# Fitting a nanobody to a bacterial PqqD family protein

The surface this nanobody covers on its target, a bacterial PqqD family protein, has two parts: a strand rich in aromatic residues and, beside it, helices bearing acidic and hydrophobic side chains.

Target sequence: MKAQEAVVFTDLDDGSAVLLHLDNKFYYSLNESGSFMWQLIEKNDGAMSKEKLVEALCEQFDVSPDQAQSDVSEFIEDLTREGLISVKSDS

Starting nanobody: QVQLVESGGGLVRTGGSLRLSCAASGSTSGYLIFKWYRQAPGLQREWIATIFSWILTSYASSVEGRFTGSRENEETVYLYLNNLEPEDTAVYYCEVLVVEENVTYWGQGTQVTVSS

Co-folded model of the target and the binder:
């Protein structure tokens, strides 16, 4: 999955973040776990998977694997629906 | 069956603030995504915010960071309206998507009126 180029990430002091979609001018508020996951997706430029996000979330936060699976699935689906990431080929 | 109740609307002066709430009731389970819309007289209904989970909330550019959505619990969300202007005058509607069922429900709306 790959972050869209028109999306600007701004890290906040409390561990949360904001995304701004420059084309449609929508902005998105992320909590600490959302910011963490977004940064992993952005850093890995198409190489990140749901399974790896679940593992990373469980290591970084005190969350069960089942809860992490649900949270990651919902987050990725929401990001895809909003056009903030693409889940297709890297080309 | 899900029913939505919006509240918190009213008359406020320019520059003022309001807190809208949306509460889902009935047999609800699973992931609920809440959206806020508004409709000014003579205009089409406009999306203004989506409250996904505690992780993610989105906003239309028209509200320019003046509005903040938050989730109180699995069935209740708020929309904080700050620095209100007369152009924000509208009926504000809440929509809930029951993700597991892929079905949406709408509230009756709450009137927000911003005076100069």
């Amino acid at each position: 999955m790959k972050a869209q180029e028109a999306v600007v990430f701004t890290d906040l002091d409390d561990g949360s973040a904001v995304l701004l979609h420059l084309d449609n001018k929508f902005y998105y508020s992320l909590n600490e776990s959302g910011s963490f996951m977004w940064q992993l997706i952005e850093k890995n430029d198409g190489a990140m998977s749901k399974e790896k996000l679940v593992e990373a979330l469980c290591e970084q936060f005190d969350v069960s694997p089942d809860q992490a699976q649900s949270d990651v699935s919902e987050f990725i689906e929401d990001l895809t629906r909003e056009g903030l990431i693409s889940v297709k080929s890297d080309s | 069956q899900v029913q939505l109740v919006e509240s918190g609307g009213g008359l406020v002066r320019t520059g003022g603030s309001l807190r809208l709430s949306c509460a889902a009731s009935g047999s609800t389970s699973g992931y609920l995504i809440f959206k806020w819309y508004r409709q000014a007289p003579g205009l089409q209904r406009e999306w203004i915010a989506t409250i996904f989970s505690w992780i993610l909330t989105s906003y239309a550019s028209s509200v320019e960071g003046r509005f903040t959505g938050s989730r109180e619990n699995e069935e209740t969300v708020y929309l904080y309206l700050n620095n209100l202007e007369p152009e924000d005058t509208a009926v504000y509607y809440c929509e809930v998507l029951v993700v597991e069922e892929n079905v949406t429900y709408w509230g009756q709306g709450t009137q927000v009126t911003v005076s100069s």

All structures and binding effects described here are predicted by computation, and none has been measured. Numbering runs sequentially along each chain and follows no antibody scheme. Each mutant is made from, and compared with, the best design so far, called the incumbent.

## I55L/Y59S

In the binder's CDR2 loop, Ile55 touches target Asn31, Met37, Asp71 and Phe75, while Tyr59 lies against target Tyr27. They form backbone hydrogen bonds with Asn31 and Tyr27, respectively. How do leucine and serine fare?

Result: The mutant ranks lower. Its placement is uncertain, so contacts cannot explain why.

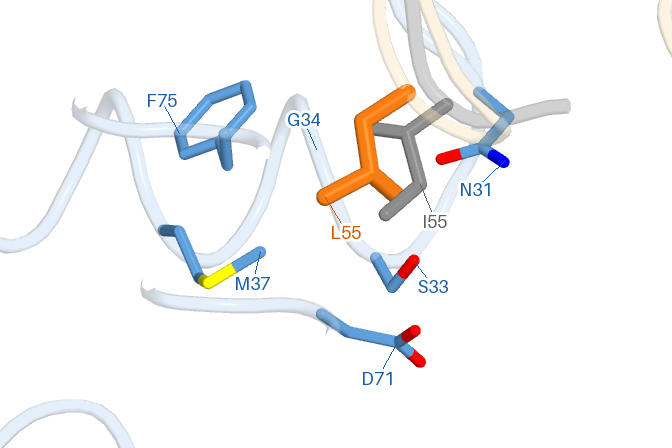
I55L beside target Asn31, Met37, Asp71 and Phe75, with the old side chain gray, the new one orange and target residues blue. The close-ups each come from a single predicted structure, whose polar contacts are dashed; the discussion ignores those that don't recur across predictions.

## Y31R/L56M

Binder Tyr31, in CDR1, touches target Glu74 and hydrogen-bonds to Asp78. Leu56, in CDR2, meets target Tyr28 and Leu30. What do arginine and methionine do here?

Result: The modelled interface improves greatly, and this mutant becomes the incumbent. Arg31 forms salt bridges with target Glu74 and Asp78, despite the like charge of nearby Arg81. Met56 keeps leucine's contacts and adds target Asp78 and Leu79. Binder Phe52 and Gly65 also engage the target strand. Charge pairing and fuller packing may both contribute.

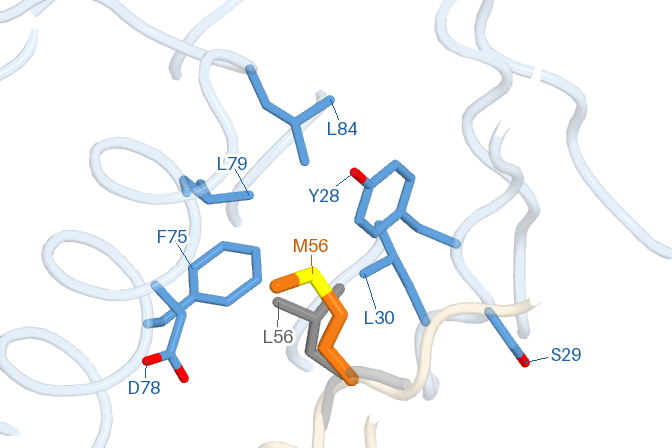
L56M among target Tyr28, Leu30, Asp78 and Leu79.

## R31L/Y59F

Binder Arg31 pairs with target Glu74 and Asp78, and Tyr59 rests on target Tyr27. What if they become leucine and phenylalanine?

Result: This is a far poorer predicted binder, with no reliable placement. Leucine cannot form salt bridges, a plausible cause, though tyrosine's missing hydroxyl could also matter.

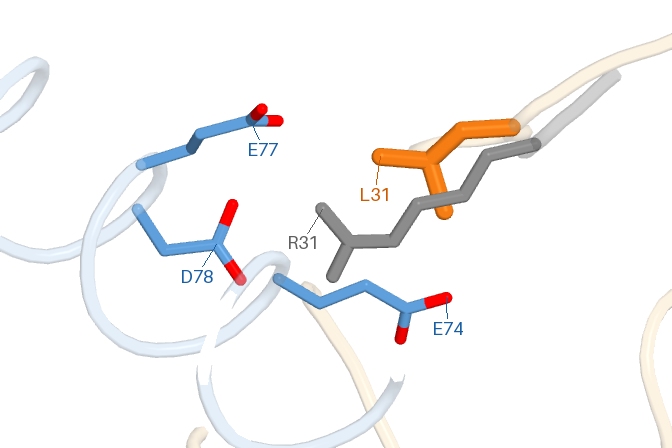
R31L facing target Glu74, Glu77 and Asp78.

## G30R/S58G

Gly30, in CDR1, has no consistent target contact, while Ser58, in CDR2, touches target Tyr28. How does the binder respond to arginine at 30 and glycine at 58?

Result: It scores above the incumbent, and both changes carry forward. Arg30 finds no steady partner, Gly58 only grazes target Tyr27 and Tyr28, and binder Ser61 now meets target Lys25. These contacts explain little, although added positive charge might suit the acidic surface from a distance.

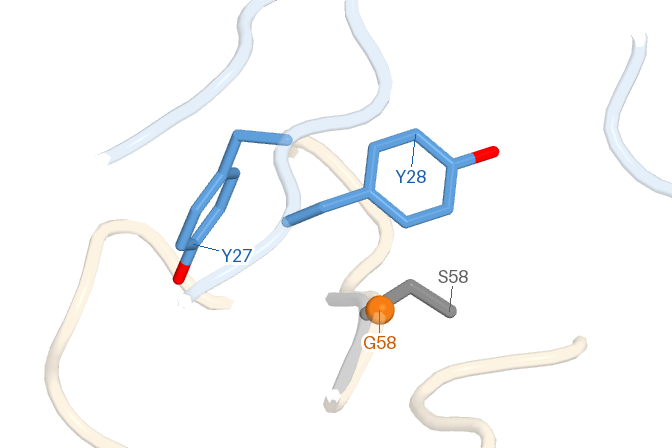
S58G next to target Tyr27 and Tyr28.

## M56L/T57I

Binder Met56 contacts target Tyr28, Leu30, Asp78 and Leu79, and Thr57 pairs its backbone with that of target Ser29. What follows from restoring leucine at 56 and placing isoleucine at 57?

Result: The ranking is essentially unchanged, and the incumbent stays. Leu56 loses only target Leu30, and Ile57 keeps the backbone bond. This hints that the earlier gain owed more to Arg31 than to Met56, though neither is tested alone.

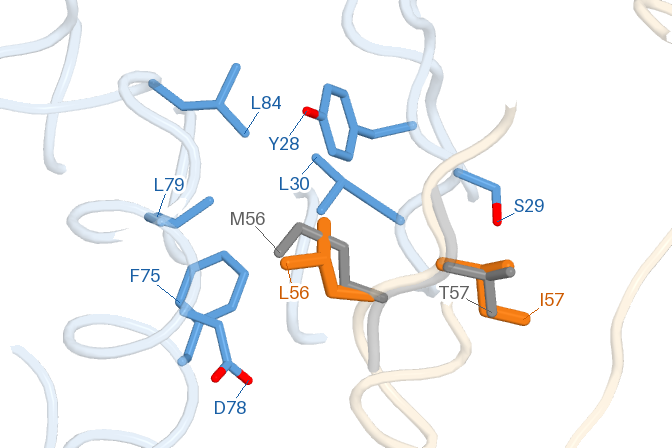
M56L/T57I near target Tyr28, Ser29, Leu30 and Leu79.

## R31Q/I33M

In the incumbent, Arg31 forms salt bridges with target Glu74, Glu77 and Asp78, while its CDR1 neighbor Ile33 brushes target Asp78 and Arg81. Where do glutamine and methionine rank?

Result: They rank far lower. Gln31 makes just a hydrogen bond to target Glu74, and Met33 has no lasting contact. A neutral amide probably cannot replace a positive charge among these acids.

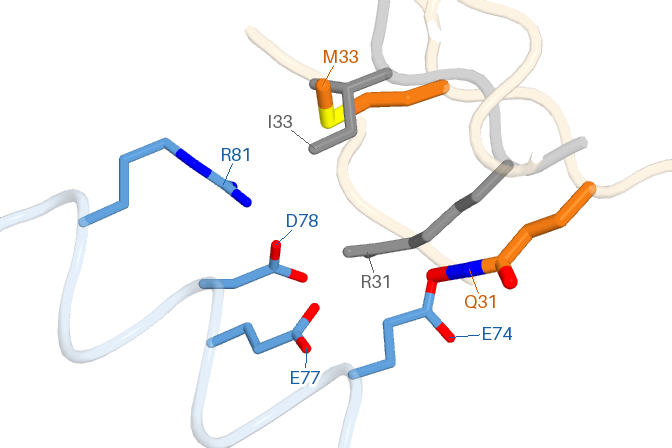
R31Q/I33M with target Glu74, Glu77, Asp78 and Arg81.

## Y59V/V99S

Binder Tyr59 meets target Tyr27 through both packing and a backbone bond, and Val99, in CDR3, skims target Arg81. What happens with valine and serine?

Result: The modelled interface deteriorates. Val59 keeps the bond but loses the packing, and Ser99 grazes target Glu77. Binder Ala60 and Ser61 gain contacts with target Phe26 and Lys25, perhaps too little to offset the missing ring.

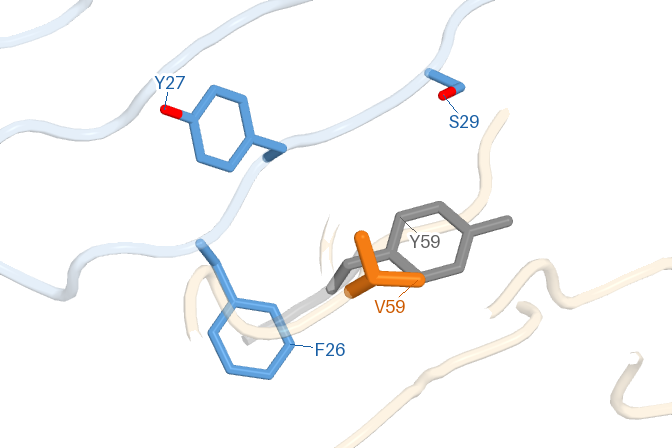
Y59V beside target Phe26, Tyr27 and Ser29.

## S53D/Y59K

Ser53, in CDR2, lightly touches target Glu74 and Asp78, and Tyr59 lies on target Tyr27. How do aspartate and lysine compare?

Result: The mutant scores far below the incumbent and cannot be placed with confidence. The target's acids may repel Asp53, and lysine may substitute poorly for a ring.

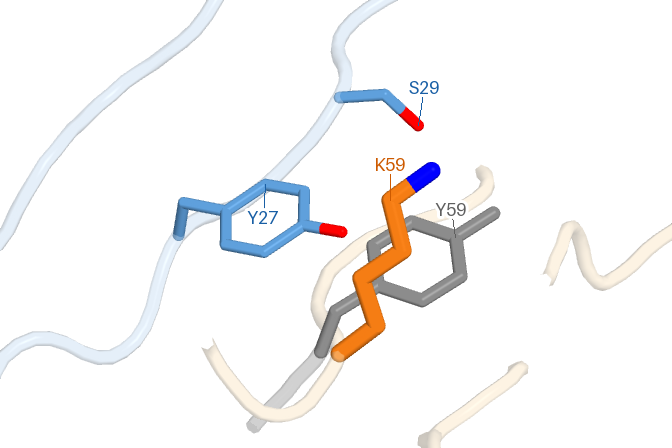
Y59K, laid onto the earlier design's pose, near target Tyr27 and Ser29.

## I55T/Y59L

Binder Ile55 now sits against target Asn31, Asp71 and Phe75, with Tyr59 against target Tyr27. What is the effect of threonine and leucine?

Result: Predicted binding is much poorer. Both backbone bonds survive, but packing against target Asp71, Phe75, Tyr27 and Lys25 disappears. Backbone pairing apparently needs side-chain support.

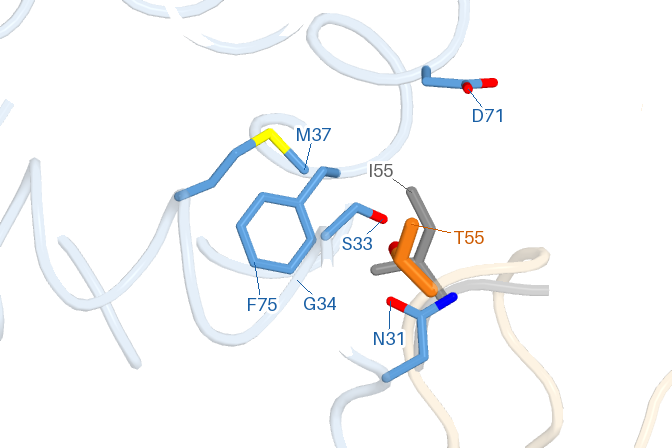
I55T among target Asn31, Asp71 and Phe75.

## I55T/T57L

Threonine again replaces binder Ile55, which touches target Asn31, Asp71 and Phe75. This time leucine replaces Thr57, the backbone partner of target Ser29. How does this pairing score?

Result: It falls far below the incumbent. The backbone bonds hold, but Thr55 again loses target Asp71 and Phe75. The repetition suggests that threonine is too small or too polar here.

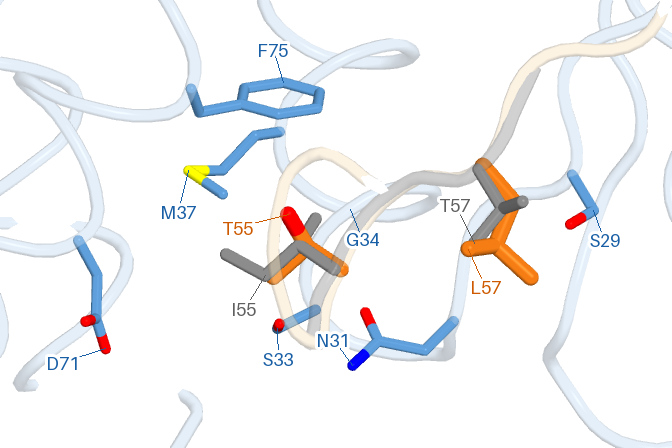
I55T/T57L with target Ser29, Asn31, Asp71 and Phe75.

## I55V/Y59W

Suppose binder Ile55, against target Asn31, Asp71 and Phe75, becomes valine, while Tyr59, against target Tyr27, becomes tryptophan. What then?

Result: The design ranks lower. Trp59 keeps target Tyr27 and adds a hydrogen bond to Ser29, but Val55 packs only against target Phe75, and binder Ser61 leaves target Lys25. Lost packing may outweigh the new bond.

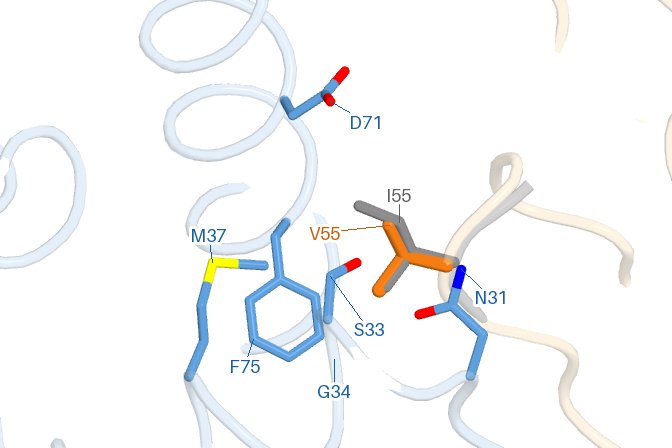
I55V near target Asn31, Asp71 and Phe75.

## F52L/S53A

Phe52, in CDR2, contacts target Tyr28, Asp78 and Glu82, and Ser53 brushes target Glu74 and Asp78. How do leucine and alanine perform?

Result: They give a much poorer predicted binder with no dependable pose. Losing a ring that spans strand and helix is a possible reason.

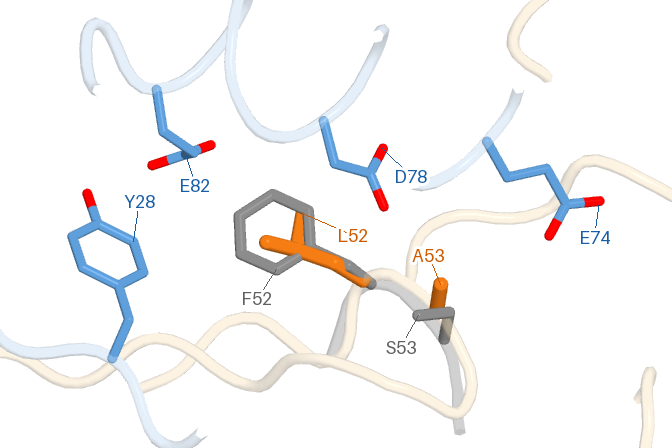
F52L/S53A beside target Tyr28, Glu74, Asp78 and Glu82.

## R31K/F52W

Binder Arg31 engages target Glu74, Glu77 and Asp78, while Phe52 meets target Tyr28, Asp78 and Glu82. What comes of using their relatives, lysine and tryptophan?

Result: The modelled interface deteriorates sharply. Lys31 pairs only with target Asp78, Trp52 keeps the same partners, and binder Ser61 loses target Lys25. Arginine's broad guanidinium group probably spans the acids better, though tryptophan's bulk may also hurt.

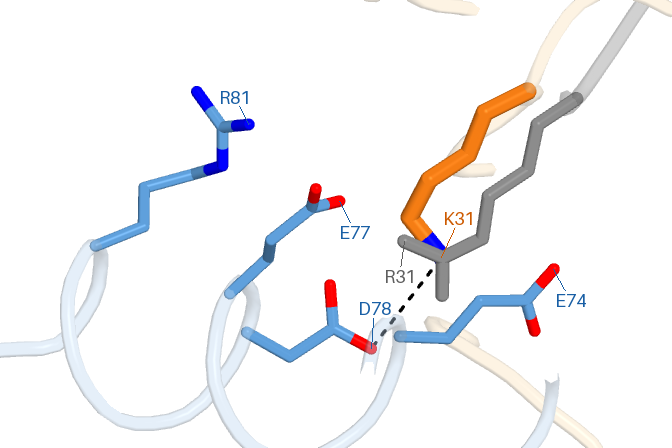
R31K facing target Glu74, Glu77, Asp78 and Arg81.

## I33L/F52G

Binder Ile33 skims target Asp78 and Arg81, and Phe52 rests on target Tyr28, Asp78 and Glu82. Where do leucine and glycine leave the design?

Result: It ranks far lower. Leu33 behaves like isoleucine, while Gly52 makes no steady contact. Binder Met56 and Ala60 gain packing, which apparently cannot compensate for the absent ring.

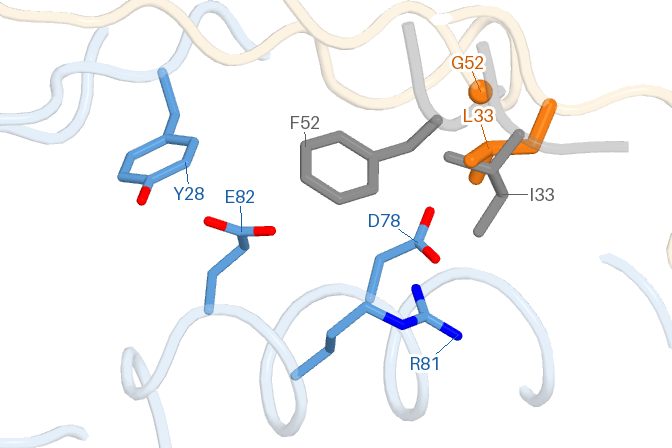
I33L/F52G with target Tyr28, Asp78, Arg81 and Glu82.

## I55F/Y59V

Binder Ile55 touches target Asn31, Asp71 and Phe75, and Tyr59 touches target Tyr27. What if they become phenylalanine and valine?

Result: The mutant scores far below the incumbent. Phe55 adds target Ser33, Gly34 and Met37, but packing against target Tyr27 and Lys25 is lost. The drop exceeds that of Y59V/V99S, suggesting that phenylalanine crowds its site despite touching more residues.

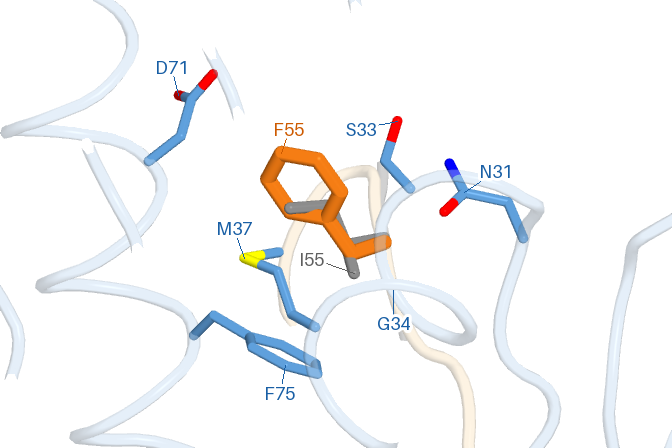
I55F among target Asn31, Ser33, Gly34, Met37, Asp71 and Phe75.

## W54F/T57V

In CDR2, Trp54 and Thr57 make backbone hydrogen bonds to target Asn31 and Ser29, respectively. How do phenylalanine and valine fare?

Result: This mutant ranks higher and becomes the incumbent. Both bonds persist, so the contacts do not explain the gain. Valine's preference for strand conformations might help, as might the smaller ring.

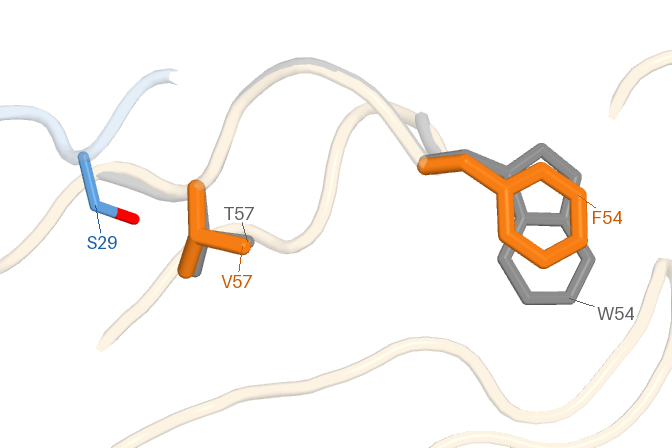
W54F/T57V with target Ser29.

## F52Y/I55V

Binder Phe52 lies against target Tyr28, Asp78 and Glu82, and Ile55 against target Asn31, Asp71 and Phe75. What do tyrosine and valine bring?

Result: The pair makes a poorer predicted binder. Tyr52 hydrogen-bonds to target Glu82 but leaves Tyr28, and Val55 loses target Asp71. Again, a new bond seems not to repay lost packing.

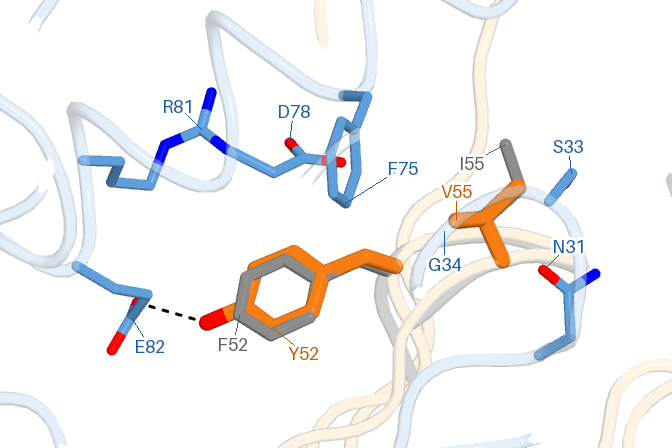
F52Y/I55V near target Asn31, Phe75, Asp78 and Glu82.

## F52K/Y59L

Binder Phe52 contacts target Tyr28, Asp78 and Glu82, while Tyr59 contacts target Tyr27. How do lysine and leucine rank?

Result: They rank far lower, and the pose is uncertain. Even with acids nearby, a positive charge at 52 apparently cannot make up for removing both rings.

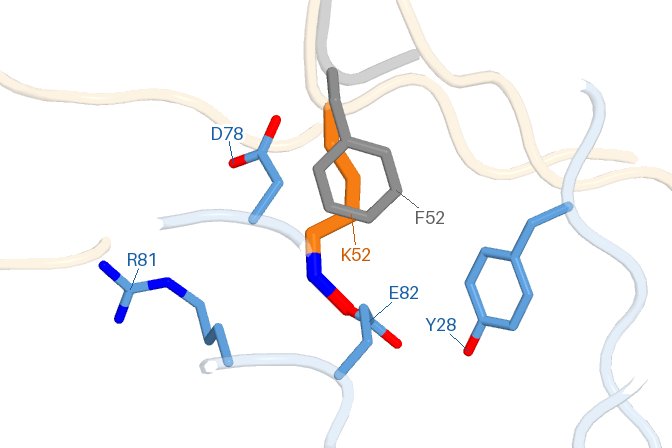
F52K beside target Tyr28, Asp78, Arg81 and Glu82.

## R31H/I33Y

Binder Arg31 pairs with target Glu74, Glu77 and Asp78, and Ile33 grazes target Asp78 and Arg81. What happens with histidine and tyrosine?

Result: The modelled interface deteriorates greatly. His31 holds no steady contact, and Tyr33 only brushes the helix. Histidine, shorter and mostly neutral, probably cannot sustain the salt bridges.

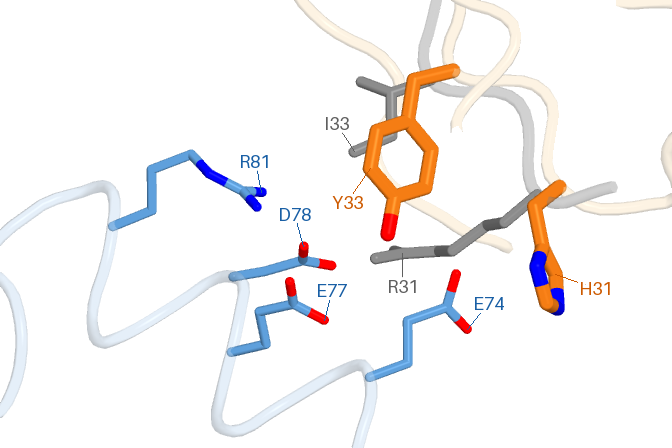
R31H/I33Y facing target Glu74, Glu77, Asp78 and Arg81.

## What this target wants

The best design carries G30R/Y31R/W54F/L56M/T57V/S58G. It ranks far higher than the start, with a confidently predicted interface.

Final nanobody: QVQLVESGGGLVRTGGSLRLSCAASGSTSRRLIFKWYRQAPGLQREWIATIFSFIMVGYASSVEGRFTGSRENEETVYLYLNNLEPEDTAVYYCEVLVVEENVTYWGQGTQVTVSS

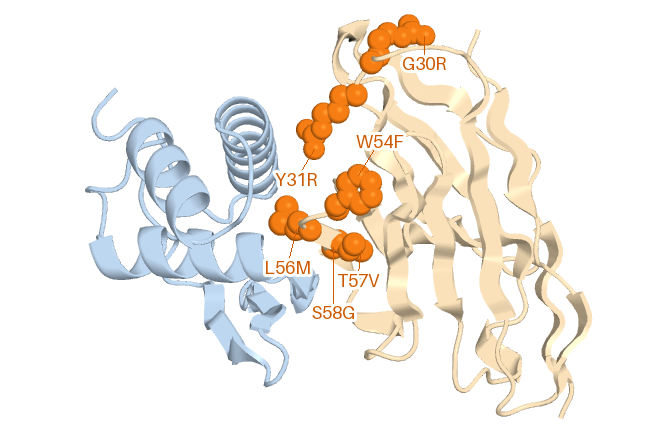
The final complex, with the target pale blue, the binder pale orange and side chains that differ from the start as orange spheres.

The predictions favor a CDR2 whose backbone at 55, 57 and 59 pairs with target Asn31, Ser29 and Tyr27, supported by well-fitted side chains. These are isoleucine at 55 against target Phe75, phenylalanine at 52 and methionine or perhaps leucine at 56 between strand and helix, and tyrosine at 59 on target Tyr27. Framework Trp47 adds packing against target Phe26. In CDR1, they favor arginine at 31, reaching target Glu74, Glu77 and Asp78.

Binder Arg30 with Gly58, and Phe54 with Val57, help as pairs for reasons that remain unclear. Because changes always come in twos, every single-position preference is an inference.

The predictions argue against replacing Arg31, even with lysine, against altering the size or shape of Phe52 or Ile55, and against removing the ring at 59 or putting an acid at 53. They also disfavor trading existing packing for an extra hydrogen bond.